Student: A tyrosine near the end of the target's chain sits in the binding site, alongside an acidic helix. The target is a bacterial DUF4258 domain-containing protein: MRDKVRNRQYVKTLHAEEEMSDDELTIFDVERGILTGEIVERQKDAQTGEWKYLVRGHTVTGDDIAVVGNIGLTGKLVIITVYRL

The starting antibody Fv, numbered sequentially along each chain, is: VH: QVQLVESGGGVVRPGRSLRLSCAASGFTLSSYNMNWVRQAPGKGLEWVAYIKKRSNKKYYRDSVKGRFTISRDDSKNTLYLQMNSLRTEDTAVYYCAREMLTDPYSFYPLHALDVWGLGTTVTVSS VL: DIVMTQSPLSLSVTPGEPASISCRSSQSLLNIYAALWLDWYLQKPGHSPQLLIYLASNRASGVPDRFSGSGSGTEYTLKISRVEAEDVGVYYCMQTYYKPYTFGQGTKLEIK

Predicted starting complex, target first:
Amino acid sequence: MRDKVRNRQYVKTLHAEEEMSDDELTIFDVERGILTGEIVERQKDAQTGEWKYLVRGHTVTGDDIAVVGNIGLTGKLVIITVYRL
Amino acid sequence: QVQLVESGGGVVRPGRSLRLSCAASGFTLSSYNMNWVRQAPGKGLEWVAYIKKRSNKKYYRDSVKGRFTISRDDSKNTLYLQMNSLRTEDTAVYYCAREMLTDPYSFYPLHALDVWGLGTTVTVSS
Amino acid sequence: DIVMTQSPLSLSVTPGEPASISCRSSQSLLNIYAALWLDWYLQKPGHSPQLLIYLASNRASGVPDRFSGSGSGTEYTLKISRVEAEDVGVYYCMQTYYKPYTFGQGTKLEIK
Repeated sequence: MRDKVRNRQYVKTLHAEEEMSDDELTIFDVERGILTGEIVERQKDAQTGEWKYLVRGHTVTGDDIAVVGNIGLTGKLVIITVYRL
Repeated sequence: QVQLVESGGGVVRPGRSLRLSCAASGFTLSSYNMNWVRQAPGKGLEWVAYIKKRSNKKYYRDSVKGRFTISRDDSKNTLYLQMNSLRTEDTAVYYCAREMLTDPYSFYPLHALDVWGLGTTVTVSS
Repeated sequence: DIVMTQSPLSLSVTPGEPASISCRSSQSLLNIYAALWLDWYLQKPGHSPQLLIYLASNRASGVPDRFSGSGSGTEYTLKISRVEAEDVGVYYCMQTYYKPYTFGQGTKLEIK
């Protein structure tokens, strides 16, 4: 996940963008959340069979953030959703 | 016991204003995302407005933008809907509704409406 | 705006028999796990709506296990395994994937 963020090899779902707007989170907050964070849970997606990861990290200002993502078929990080803690 | 009770509905002419109140008890209102949902006579449910917990972030359906304002007063544990420039198509029962809290270990934020008020009736007619 | 379309709009069921209500979204949300933000509500005659199912398949507190939800992408189903008289009312689906939040038009359930 961290390498995909560093290389800008990620996409966001429409829902992730909606939650970012709702929580007043920028892409920089999400990136920092991934780069400072650790995987605290994982779940295998019933539809794709691929692993989803819940990452807990910090925004640019140091607030707690959760980011849910996976590595999709294209090899890019898919940011499925995000929310403030 | 968790409860929401709306008030402030009434009969008004088009172009007038009303302010709806939604009193919350049994929980701290500012800790929850809150919504207004309306139902015209004989019709289905229609989402109207949303206010983010612990924030002044707000959203409205297009047909009420610029006319309606959602707000809350944390000291009174009360949600409001200020309705200006009322139109006949605003005639409905208005419900306030509370969103579920998201568990910190959840893979998905929750937005389902788990507590609804009793409703207050607004009639806009000439 | 995401349009939610329910089918059927009216349903008449013999007590003890199963019922099934579908809800279809105007956007395909399947491509990235997006199908979970669909909820189901029941509005009994003369009452406020009440939450039945959240995130497509989770029963809300106090909801009997005869109610179940399923679906993904653009197609969602609410099932009642054995309809009881207290299940009479109007059922609504609602999406919370993207604002504005939108409801289906409702399905009226009646007892034969």

How do they meet?

Tutor: Every structure and binding outcome here is a computational prediction, with no assay behind it. I'll mark binder residues heavy or light; the others are the target's. That tyrosine, Y83, meets CDR-H3, while CDR-H2 faces D22 and D23, and the light chain covers L14, H15 and E18.

Student: Heavy F107G with light T96N and Y97Q: keep or toss, binding-wise?

Tutor: Toss; predicted binding worsens sharply. Heavy F107 starts against E41, R42, Q43, K52, Y53, L54 and V68 on the target's strands. Light Y97 rests on L14 and H15, and light T96 grazes H15. The variant has no reliable placement, plausibly because two aromatic rings disappear together.

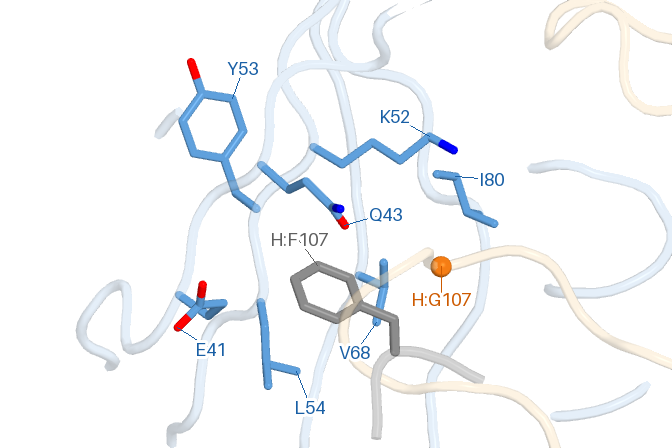
Heavy F107G is shown with the old side chain gray, the new residue orange and target residues, including K52, L54 and V68, blue. Throughout, dashed lines are the polar contacts of just the one model drawn; some don't hold up in repeat predictions, and the text doesn't count them.

Student: Real talk, is heavy F107E with light Y97E bad news for binding?

Tutor: Yes, predicted binding suffers badly. The same two rings become carboxylates, and no dependable pose emerges. Negative charge probably suits neither the hydrophobic L54 and V68 nor the acidic helix.

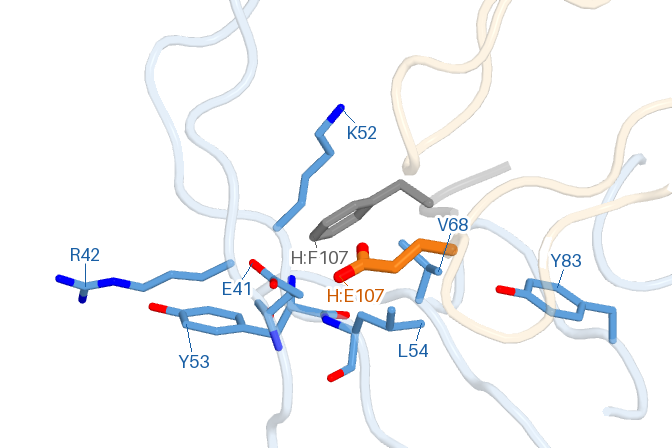
Heavy F107E is overlaid on the earlier pose, near target E41, L54 and V68.

Student: After heavy F107P and Y108F, how well does this binder bind?

Tutor: Probably less well than before. Proline lacks phenylalanine's reach across the strands, and heavy Y108, which hydrogen-bonds to target K52, loses its hydroxyl. Either could matter, but the new contacts are uncertain.

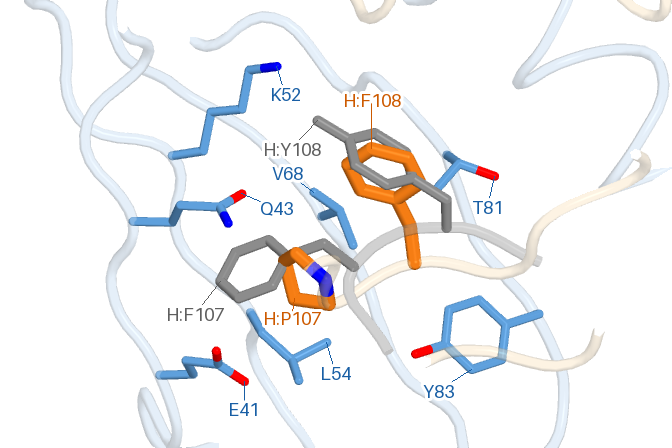
Heavy F107P and Y108F appear with target K52, L54 and Y83.

Student: Heavy Y50P and light Y33F: keep or toss?

Tutor: Either. Predicted binding is about the same, so the start remains the working design. Heavy position 50 loses its hydrogen bond to D22. The ring at light 33 keeps N70 and I80 and adds D45, T48 and E50. New hydrogen bonds from heavy R54 and K57 may offset the loss.

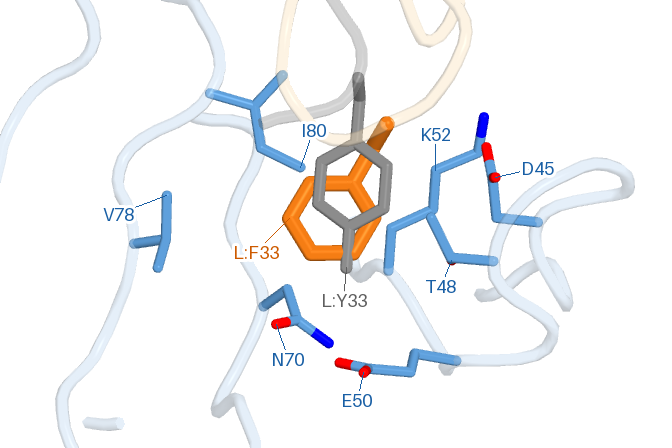
Light Y33F appears among target D45, T48, E50, N70 and I80.

Student: Are heavy Y59K and light N31D bad news for binding?

Tutor: No, good news: predicted binding rises greatly, and both enter the working design. Heavy Y59, in CDR-H2, only brushes the helix, whereas lysine forms salt bridges with E18 and D22 and a hydrogen bond to S21. A flexible, positive side chain seems well suited there. D22 also gains light K99 as a partner, giving up its bonds to heavy Y50 and K52. Light D31 newly touches T13, so either replacement may contribute.

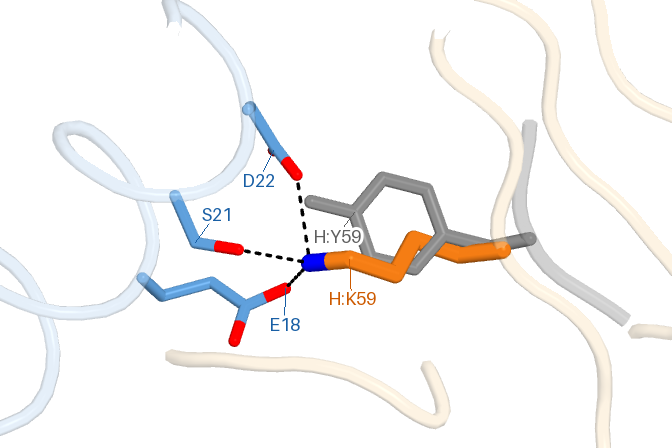
Heavy Y59K appears beside target E18, S21 and D22.

Student: After light Y33E, W37G and Y98F, how well does it bind?

Tutor: Probably far less well. Light 33 leaves N70 and I80 and puts a negative charge near D45. Glycine removes the tryptophan's packing against H15 and T81, and heavy K59 loses its salt bridges. Light F98 touches more of the helix, evidently without compensating.

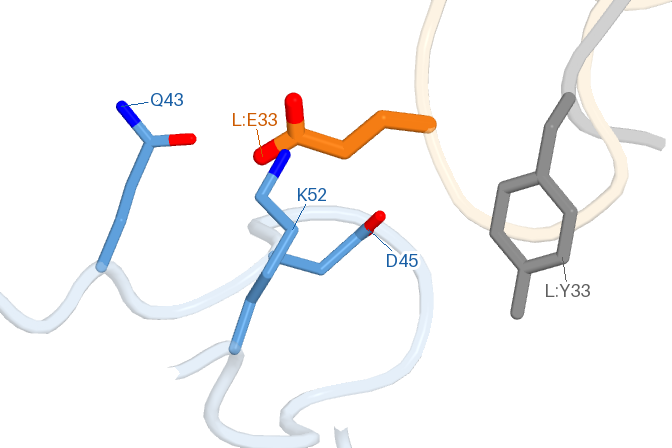
Light Y33E appears near target Q43, D45 and K52, with the old binder overlaid on the new pose.

Student: Heavy K57S and F107V: keep or toss?

Tutor: Toss; computed binding falls steeply, with no trustworthy pose. Heavy K57 lies against D22 beforehand. Valine is hydrophobic but probably too short to cover the strands as phenylalanine does, though the two effects can't be separated.

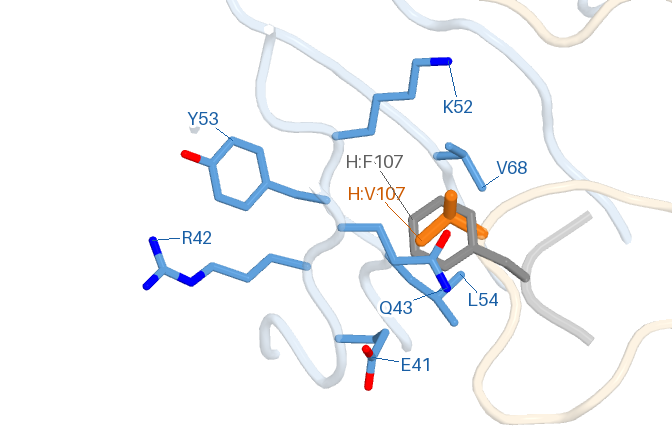
Heavy F107V appears with target E41, Q43, K52, L54 and V68.

Student: Is heavy K59Y with light Y97S and Y98R bad news?

Tutor: Yes, predicted binding suffers greatly. Restoring tyrosine at heavy 59 removes that position's bridges to E18 and D22. In CDR-L3, serine and arginine only skim the helix where the tyrosines rest on L14, H15 and E18. Both chains seem to loosen their hold.

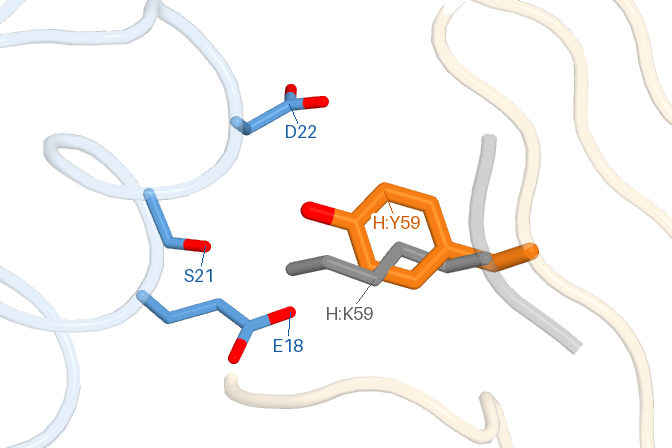
Heavy K59Y is drawn with target E18, S21 and D22.

Student: After heavy P104Y and Y105R with light A56L, how well does it bind?

Tutor: Probably far better than before, and all three join the working design. The local contacts explain little: heavy 104 keeps its backbone hydrogen bond to target R56, heavy 105 goes from grazing E41 to grazing R56, and light 56 still has no stable target contact. Elsewhere, the backbone of heavy F107 gains a hydrogen bond to Y83 as that residue leaves Y53, and light Y97 bonds to the backbone of L14. Perhaps CDR-H3 settles into a better shape.

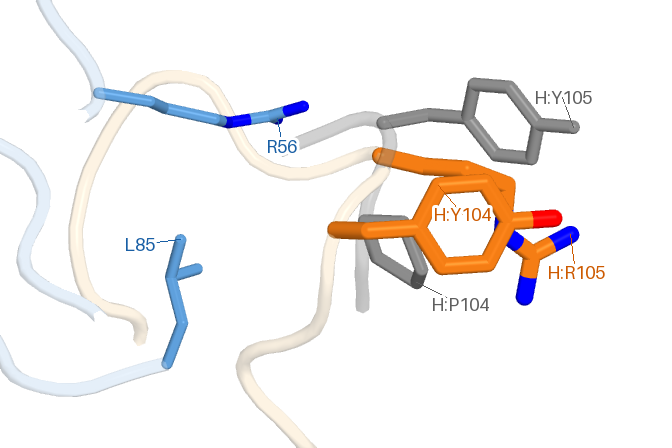
Heavy P104Y and Y105R appear with target R56 and L85.

Student: Heavy K59T and S106H with light D31Y: keep or toss?

Tutor: Toss; predicted binding worsens. Short, neutral threonine loses the lysine's bonds to E18, S21 and D22, and light 31 loses T13. Heavy 106 still bonds to Y83 through its backbone, which histidine can supply as well as serine.

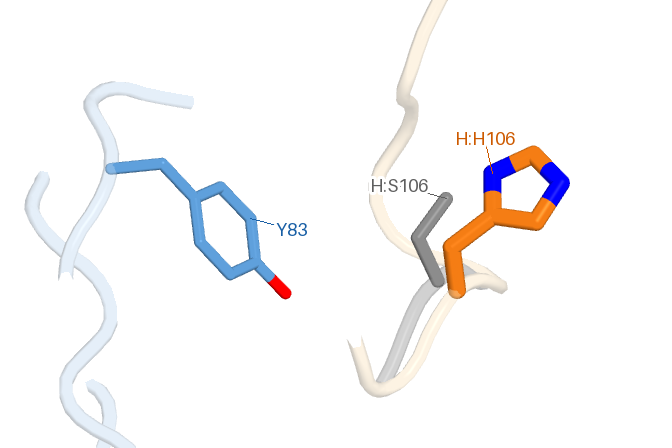
Heavy S106H appears beside target Y83.

Student: Real talk, is heavy K59Y with light Y98H and K99R bad news?

Tutor: Yes, modelled binding suffers. Heavy Y59 hydrogen-bonds to S21 and the backbone of D22, and light H98 and R99 both hydrogen-bond to E18. But both lysines' salt bridges to E18 and D22 are gone, suggesting that hydrogen bonds substitute poorly for charge pairing here.

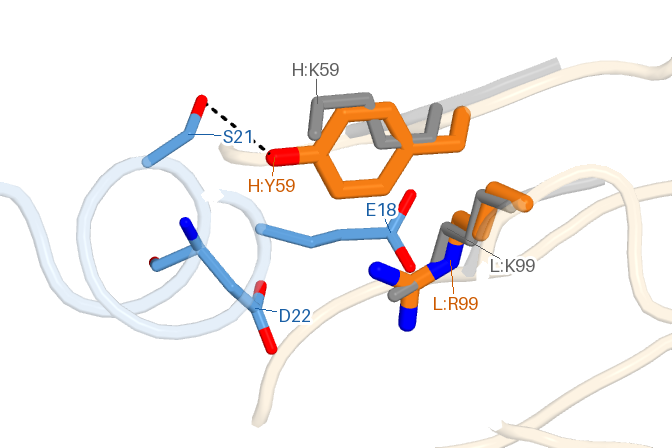
Heavy K59Y and light K99R appear with target E18, S21 and D22.

Student: After light W37F, Y98R and K99R, how well does it bind?

Tutor: Probably much less well. The smaller ring at light 37 keeps H15 but loses T81. Light R98 hardly reaches L14 and E18, which the tyrosine lies against, and light R99 bridges to D22 but no longer to E18. Side-chain shape appears to matter even when aromatic character or charge is preserved.

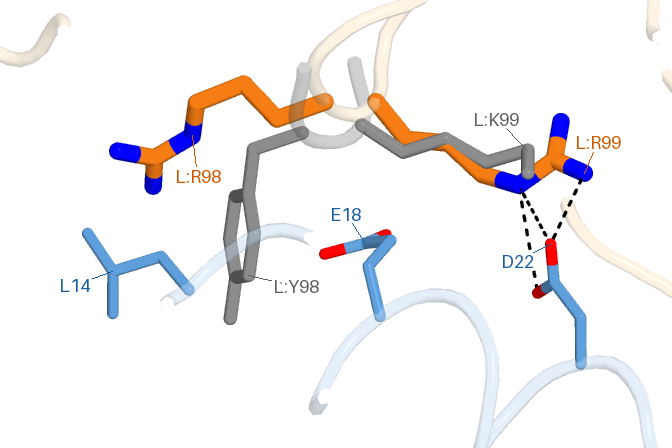
Light K99R and Y98R appear with target L14, E18 and D22.

Student: Heavy K52R and K59Y with light W37F: keep or toss?

Tutor: Toss; binding is expected to weaken. Heavy R52 keeps the bridge to D23 and adds a bond to the backbone of D22, but approaches the target's positive R84. Heavy Y59 merely rests on D22, without the lysine's bridges, and light F37 again misses T81.

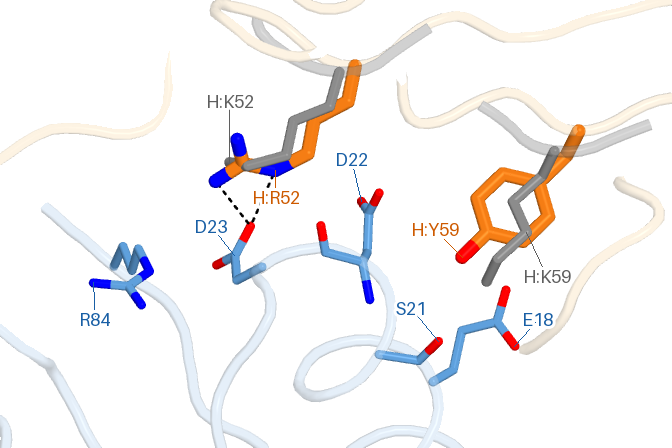
Heavy K52R and K59Y appear with target E18, D22, D23 and R84.

Student: Are heavy T102Y, Y108I and P109W bad news?

Tutor: Yes, predicted binding suffers severely, and the variant has no convincing placement. In the working design, heavy T102 touches Y83, heavy P109 fits against E19, T81 and Y83, and heavy Y108 bonds to target K52. Larger rings may crowd Y83, and isoleucine's side chain cannot hydrogen-bond.

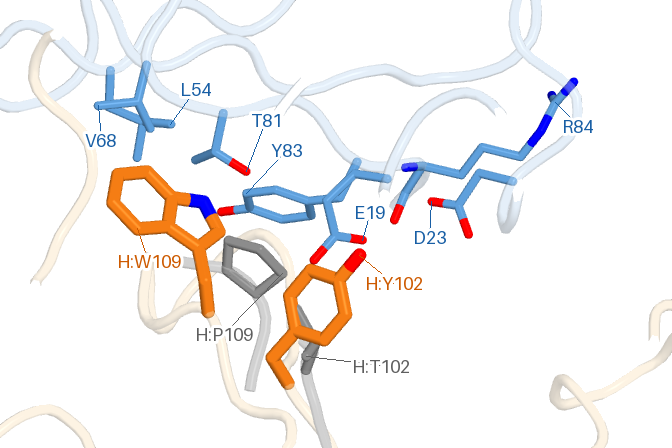
Heavy P109W and T102Y are overlaid on the earlier pose, near target E19, T81 and Y83.

Student: After heavy R105Y and light Y98H, how well does it bind?

Tutor: Probably far less well, which the contacts don't readily explain. Heavy 105 grazes target R56 either way, while light 98 keeps L14 and trades packing against E18 for a hydrogen bond. That packing may matter, or the arginine may help through charge or loop shape.

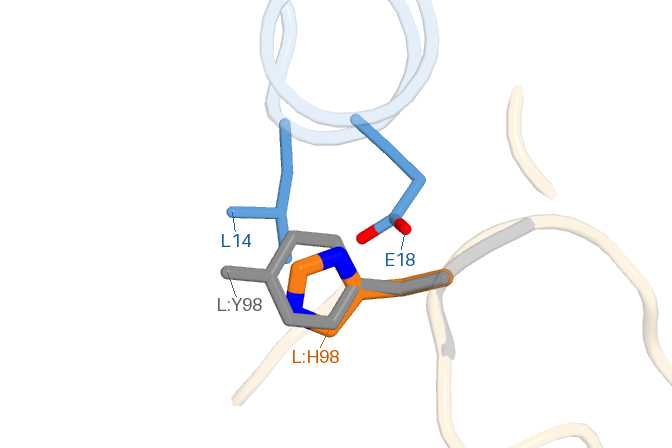
Light Y98H appears beside target L14 and E18.

Student: Heavy R105P with light Y33F and K99E: keep or toss?

Tutor: Toss; predicted binding drops sharply. Light E99 puts negative charge beside E18 in place of salt bridges, and heavy K59 also loses its bonds to E18 and S21. Repulsion is a plausible cause. However, light F33 also loses the hydrogen bond to N70, and heavy P105, just brushing E41 and L54, may reshape its loop.

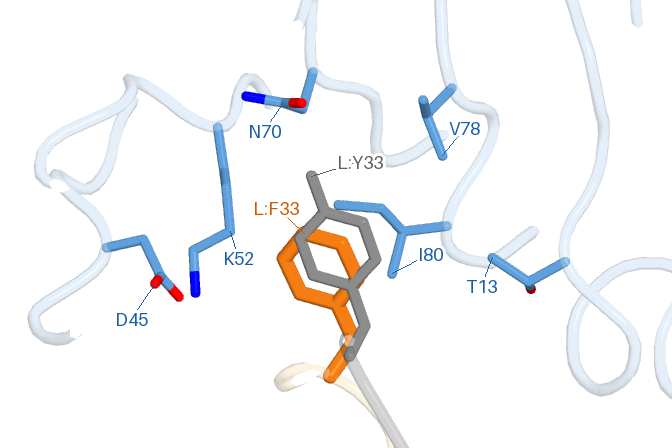
Light Y33F is drawn with target K52, N70 and I80.

Student: Which design comes out best?

Tutor: The one carrying heavy Y59K, P104Y and Y105R with light N31D and A56L. It is predicted to bind far better than the start, with a confidently modelled interface: VH: QVQLVESGGGVVRPGRSLRLSCAASGFTLSSYNMNWVRQAPGKGLEWVAYIKKRSNKKKYRDSVKGRFTISRDDSKNTLYLQMNSLRTEDTAVYYCAREMLTDYRSFYPLHALDVWGLGTTVTVSS VL: DIVMTQSPLSLSVTPGEPASISCRSSQSLLDIYAALWLDWYLQKPGHSPQLLIYLLSNRASGVPDRFSGSGSGTEYTLKISRVEAEDVGVYYCMQTYYKPYTFGQGTKLEIK

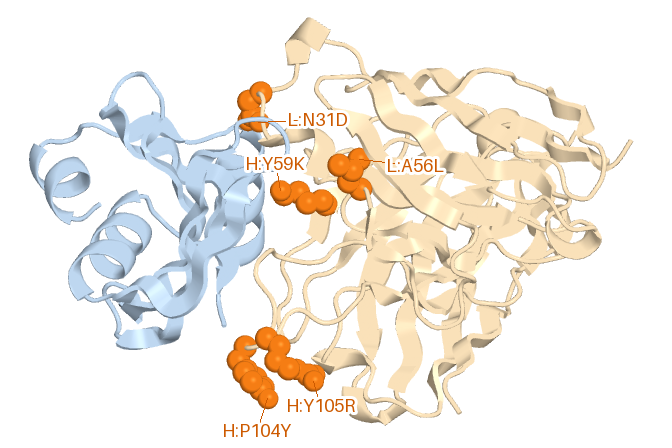
The final complex shows the target pale blue, the binder pale orange and side chains that differ from the start as orange spheres.

Student: So what does this target want from a binder?

Tutor: The replacements come in groups, so individual roles are inferred. The predictions favor lysines at heavy 59 and light 99 for E18 and D22, and at heavy 52 for D23. They favor aromatic packing, with heavy F107 across the strands, light W37 against H15 and T81, and light Y97 and Y98 along the helix. Around Y83, they favor compact heavy T102 and P109 and backbone hydrogen bonds from a loop carrying heavy Y104 and R105. They argue against shrinking those packing rings, crowding Y83, or placing negative charge beside E18 or D45.